Designing a minibinder against a STAS/SEC14 domain protein

The binder covers a surface of helices and loops on the STAS/SEC14 domain-containing protein of Planctobacterium marinum. Valines, prolines and a methionine offer nonpolar patches there, alongside polar and charged side chains.

Target sequence: MAGFKQHGKFEAQLVGRIIVFKGTGPWNLESMNAAADEFIALTTPLYNKPWGMVGDFYGQPVHVPEAAEKLVDIVKQEKLLGRVATGLVTVHCDVPAMAKQHLKTIYGQAGEPHQFFNSTDEAIAWVNEQISAASS

Starting binder, 80 residues in three helices: MTLKELKEEKDKAVEEAKKVAKDDEELKKQIKSVQLAVKMYAEAEKKGRLSKWAKNQLELLEQFLKDLKEYVKEVKKEKQ

Predicted structure:
Amino acid sequence: MAGFKQHGKFEAQLVGRIIVFKGTGPWNLESMNAAADEFIALTTPLYNKPWGMVGDFYGQPVHVPEAAEKLVDIVKQEKLLGRVATGLVTVHCDVPAMAKQHLKTIYGQAGEPHQFFNSTDEAIAWVNEQISAASS
Amino acid sequence: MTLKELKEEKDKAVEEAKKVAKDDEELKKQIKSVQLAVKMYAEAEKKGRLSKWAKNQLELLEQFLKDLKEYVKEVKKEKQ
């Protein structure tokens, strides 16, 4: 198969002030660019007041190098626009511990407060706490 | 994070992976998945220069893979 047209897939939805995405890795720059318009449509109404993200990861949630660096840059920019925290669910990944390590390096590089959970419900609850703390 | 701190996080992740693995087949599946990640970063390195961050990721992935492979050997010897 000459050249992948797409690595990874995702779905995203807005739950209050949290964007919850569900993605199957791996991801490359092309798959991130294909998703950009949908994420911008979801994030733009949230700008300039505290908001957050929850990621529910499947498969091999590894970003190829340029995609990982783009994600770091995106999160840094979004923090200037009110992004406060990201909750992460890696228990469904092929190697949860490796996914956790990989994601720690990305969000750590971006300066994004983050924690890992066993379910999206727990992650949502935690991110809502971060949003509330930033709103007071 | 410093490279030292990243290596310490890698060691914690390897210990976690060992605890989750129920048997040799689960470990082999984990190894295959980590091998794919290593291949992705190694191929990107061949095609162009990786940033320092990305080179660190490749090194950490390679060490993760090595540690899992060594653990499989240890588990086999203990079951003999």

All structures and outcomes here are computed, so every change in binding is a prediction and not a measurement. Each design is built on, and compared with, the working design, meaning the best so far. Target residues are marked as such, and all others are the binder's.

1. What happens with A37->V and M40->F, both in helix 2? Result: The pair is predicted to be deleterious. In the starting binder, A37 rests against target V62 and M98, and M40 against target P26, V62 and V64. The mutant cannot be placed reliably. Both replacements are nonpolar, so their bulk or shape may be the trouble.

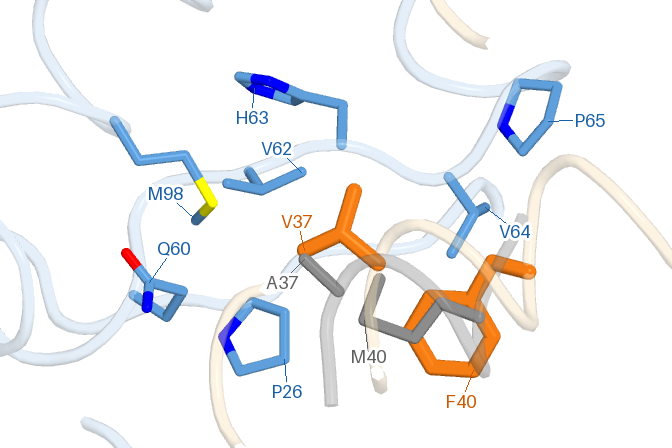
A37->V and M40->F near target V62, V64 and M98, with old side chains gray, new ones orange and target residues blue. Here and below, any dashes link polar atoms that lie close in one sampled model; the text follows the consensus of the predictions, so the two can differ.

2. How about Q30->L in helix 2 with L60->M in helix 3? Result: This comes out ahead in the prediction and becomes the working design. Q30 meets only target V95, whereas L30 also reaches target A97 and M98, a nonpolar patch that plausibly suits leucine. Position 60 stays marginal, grazing target Q101 and now T105. Elsewhere, binder M1 gains contacts with target T105, G108 and Q109, while S33 loses a backbone hydrogen bond to target Q60.

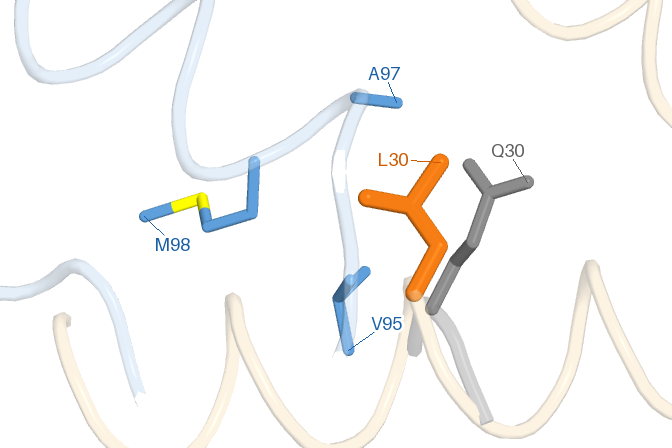
Q30->L beside target V95, A97 and M98, with the old binder overlaid on the new pose.

3. What do K10->Q, K39->M and M40->H do together? Result: They make a far poorer predicted binder, with no dependable bound structure. Beforehand, K10 in helix 1 only brushes target Q101, and K39 has no steady partner. M40 lies against target V62 and V64, where a more polar histidine may fit badly.

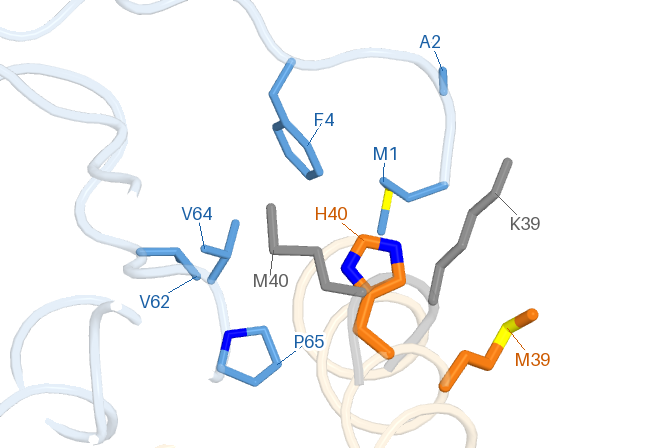
M40->H and K39->M on the earlier pose, near target F4, V62 and V64.

4. Suppose we combine E9->L, M40->F, Y41->V and E43->Q? Result: The design falls far behind in the prediction, and its placement is uncertain. Leucine cannot keep the salt bridge from E9 in helix 1 to target K104. Valine also offers target P65 less surface than Y41 does, and position 40 changes too, so several causes are possible.

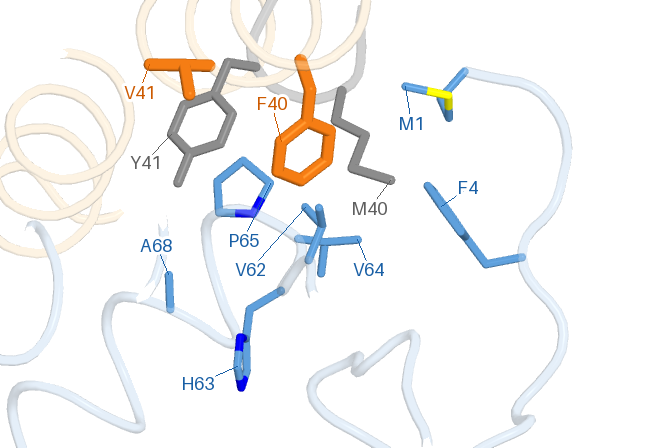
M40->F and Y41->V on the earlier pose, near target V62, V64 and P65.

5. How does helix 1 respond to E9->H and A13->T? Result: These are predicted to be strongly deleterious, and no trustworthy pose emerges. Histidine, mostly uncharged, is probably a poor substitute for glutamate opposite target K104. Threonine may also crowd the spot where A13 meets target Q101.

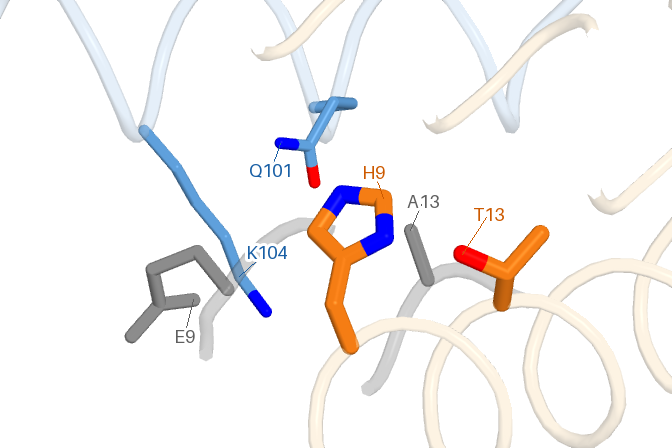
E9->H and A13->T on the earlier pose, with target Q101 and K104.

6. What if the reversal L30->Q accompanies F64->W in helix 3? Result: The combination is predicted to be neutral and is not kept. Position 30 gives up target A97 and M98, while W64 picks them up and retains the contact F64 makes with target Q101. One mutation may offset the other, though contacts shift elsewhere too.

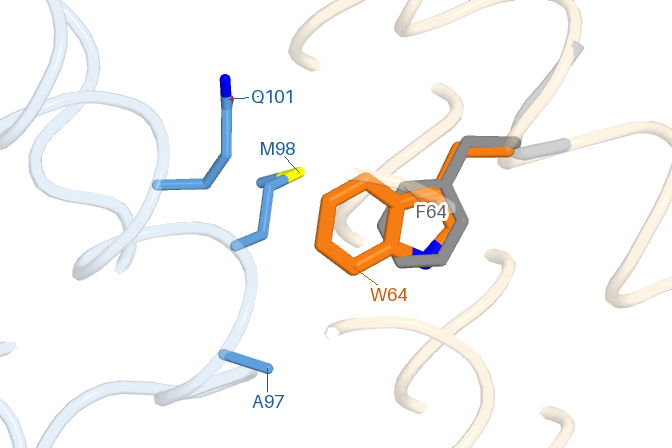
F64->W beside target A97, M98 and Q101, with the old binder overlaid on the new pose.

7. Where do L36->M, Y41->L and E43->D, all in helix 2, leave us? Result: Far behind in the prediction, without a reliable complex. In the working design, L36 skims target Q60 and E43 makes no lasting contact. That points tentatively to Y41, since aromatic rings often stack well on prolines such as target P65.

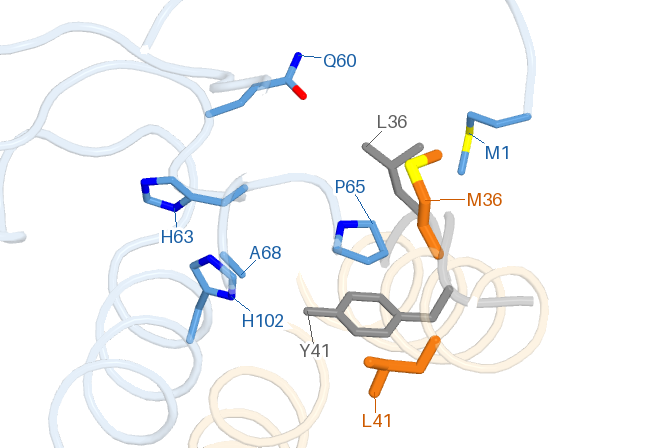
Y41->L and L36->M on the earlier pose, near target Q60, H63 and P65.

8. What would you expect from L36->F, M40->I, Q57->R and K79->N? Result: This is a better predicted binder, and all four mutations carry forward. F36 settles against target P26, whereas L36 merely grazes target Q60. I40 stays nonpolar, keeping target V64 and trading target V62 for P65. In helix 3, the longer R57 preserves the hydrogen bond to target T105 and adds one to target H102. Position 79 has no steady contact either way. The gain cannot be assigned to any one mutation.

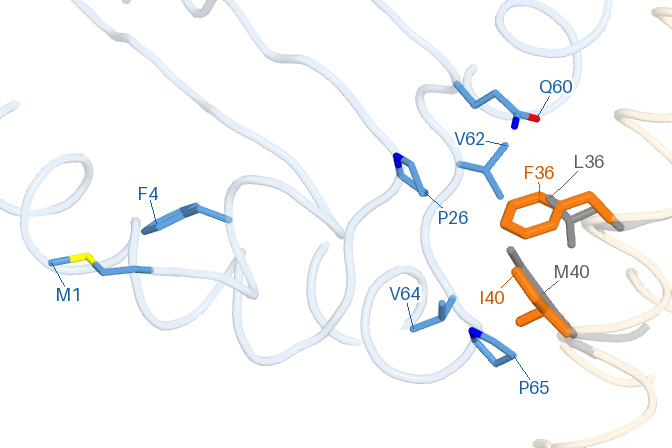
M40->I and L36->F with target P26, V62, V64 and P65.

9. Do A17->Q in helix 1 and D67->E in helix 3 matter? Result: They are predicted to be highly deleterious. Neither original residue holds a steady target contact, and afterwards Q17 just brushes target A97 while E67 still has none. The contacts do not explain this loss.

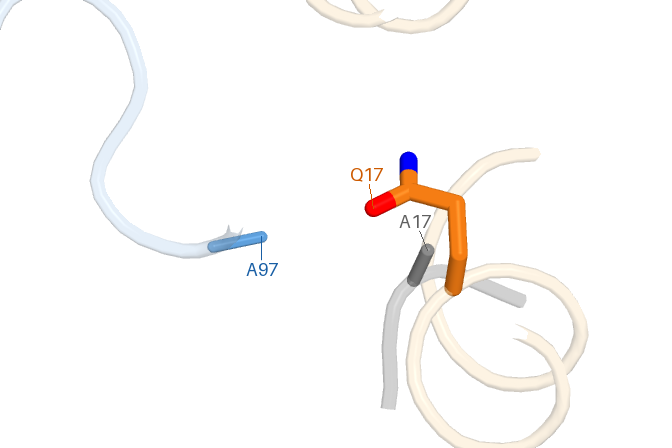
A17->Q beside target A97.

10. And if A17->Q comes instead with M60->V and V72->A in the binder's helix 3? Result: The prediction is about level, so the working design stays. Positions 17 and 72 have no steady partner before or after. The shorter V60 loses target Q101, which R57 now reaches with a hydrogen bond. Since Q17 is tolerated here, suspicion in design 9 shifts toward D67->E, without proof.

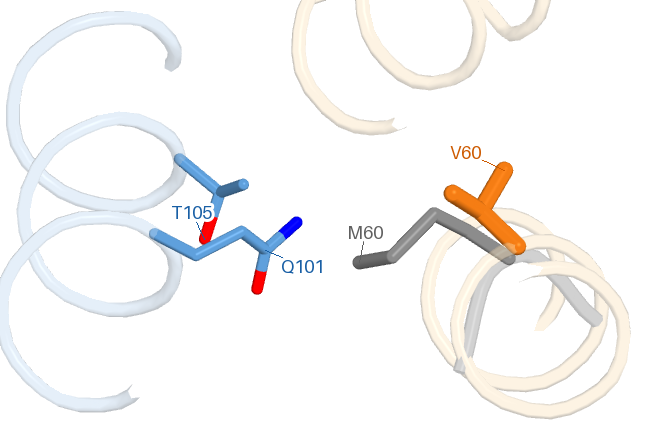
M60->V with target Q101 and T105.

11. What follows from K29->R, F36->L and A37->E in helix 2, plus R49->E in a loop? Result: A much poorer predicted binder, whose position is unresolved. Originally, K29 lightly touches target D94 and V95, and R49 has no stable contact. Likelier causes are removing the ring from target P26 and introducing a charge where A37 grazes nonpolar target M98.

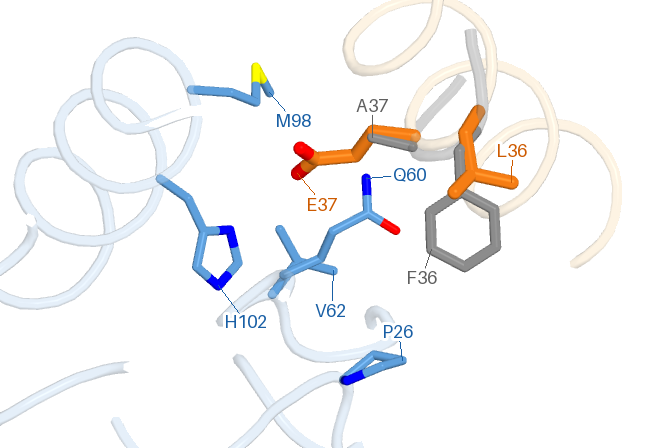
A37->E and F36->L near target P26, V62 and M98.

12. How do K29->T, Y41->F, R49->K and W53->F fare? Result: They come out far behind in the prediction, with no credible pose. W53 in helix 3 spans target A68, E69, V72, I106 and Q109, hydrogen bonding to the last. Phenylalanine is smaller and lacks the ring NH, which may matter, although Y41, at target P65, loses its hydroxyl too.

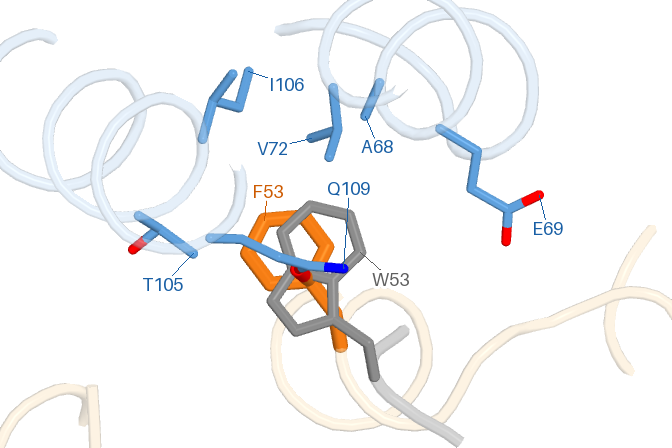
W53->F among target A68, E69, V72, I106 and Q109.

13. What about L50->M in the loop, with F64->I? Result: The pair is predicted to be strongly deleterious, leaving the binding geometry uncertain. Beforehand, L50 leans on target P65, and F64 only skims target M98 and Q101. Both replacements remain nonpolar, so shape may matter, but these contacts hardly explain so large a drop.

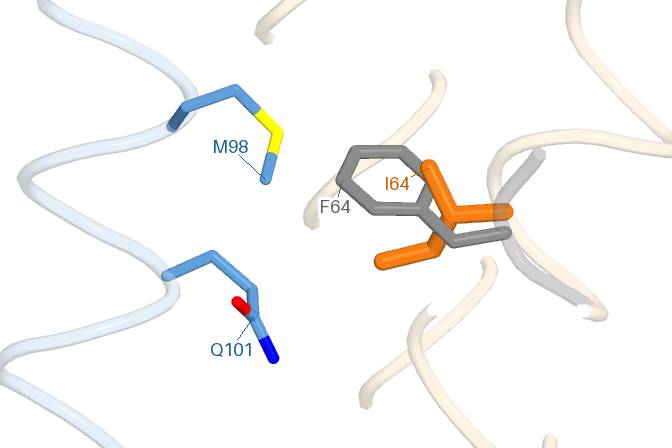
F64->I beside target M98 and Q101.

14. Which way do L30->V, Y41->W and W53->R move things? Result: The design lands far behind in the prediction and cannot be positioned with confidence. Valine shortens the reach toward target V95, A97 and M98, tryptophan adds bulk at target P65, and arginine brings charge near target V72 and I106. Any of these could contribute.

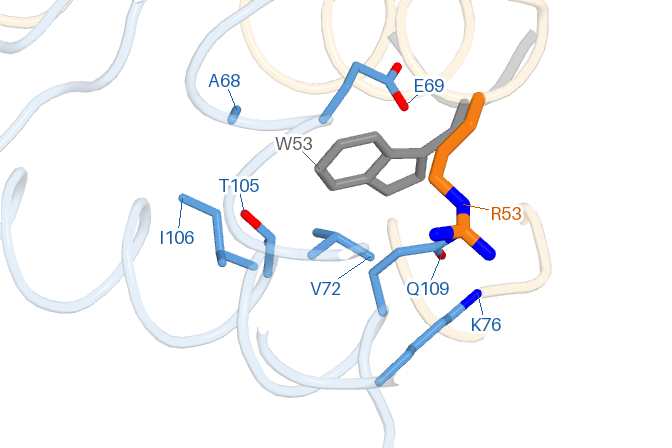
W53->R on the earlier pose, near target E69, V72, K76 and I106.

15. What comes of L6->M in helix 1, with A54->L and M60->V in helix 3? Result: The set is predicted to be beneficial and gives the new working design. A54 scarcely reaches target E69, whereas L54 nestles against target P65 and E69, perhaps filling spare room. Position 6 keeps its contact with target T105, and V60 eases away from target Q101. Hydrogen bonds appear from Y41 to the target H63 backbone and from R57 to target Q101, while W53 switches its bond from target Q109 to E69. No mutation's share is isolated.

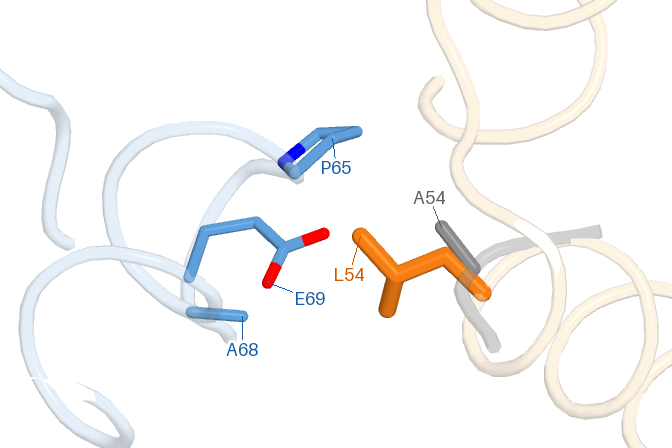
A54->L with target P65, A68 and E69.

16. What is the effect of S33->P, I40->D and A44->L in helix 2? Result: This is a far poorer predicted binder, with no convincing pose. In the working design, S33 touches target V95 and M98, I40 target V64, and A44 target P65. Proline may disrupt the helix, aspartate would put charge against a nonpolar surface, and leucine may not fit.

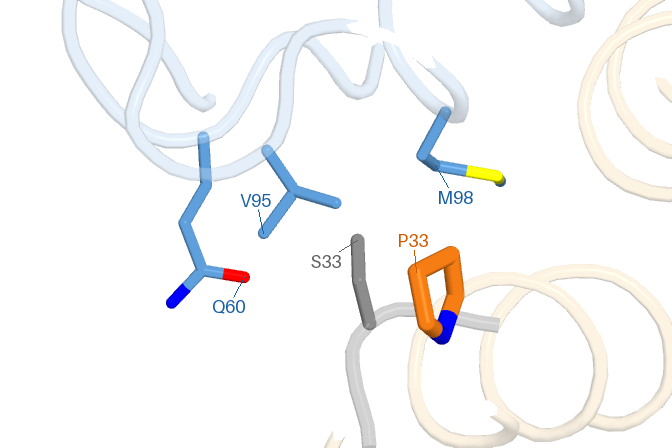
S33->P on the earlier pose, near target Q60, V95 and M98.

The best overall is design 15, a far better predicted binder than the start, with a confidently modelled interface. It carries L6->M, Q30->L, L36->F, M40->I, A54->L, Q57->R, L60->V and K79->N.

Final sequence: MTLKEMKEEKDKAVEEAKKVAKDDEELKKLIKSVQFAVKIYAEAEKKGRLSKWLKNRLEVLEQFLKDLKEYVKEVKKENQ

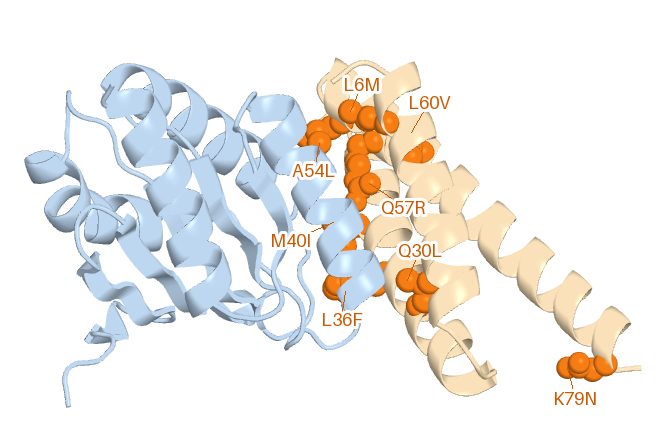
The final complex, with the target pale blue, the binder pale orange and side chains that differ from the start as orange spheres.

So what does this target want? Because the mutations come in groups, preferences at single positions are inferences. The predictions favor nonpolar coverage: L30 on target V95, A97 and M98, F36 on target P26 and V62, I40 on target V64, and Y41, L50 and L54 around target P65. They also favor a broad tryptophan at 53, a long hydrogen bond donor at 57 for target Q101, H102 and T105, and acidic residues at 9 and 16 opposite target K104 and K100, respectively. They disfavor designs that replace E9, Y41 or W53, enlarge A37, put negative charge at 37 or 40, or introduce proline into helix 2.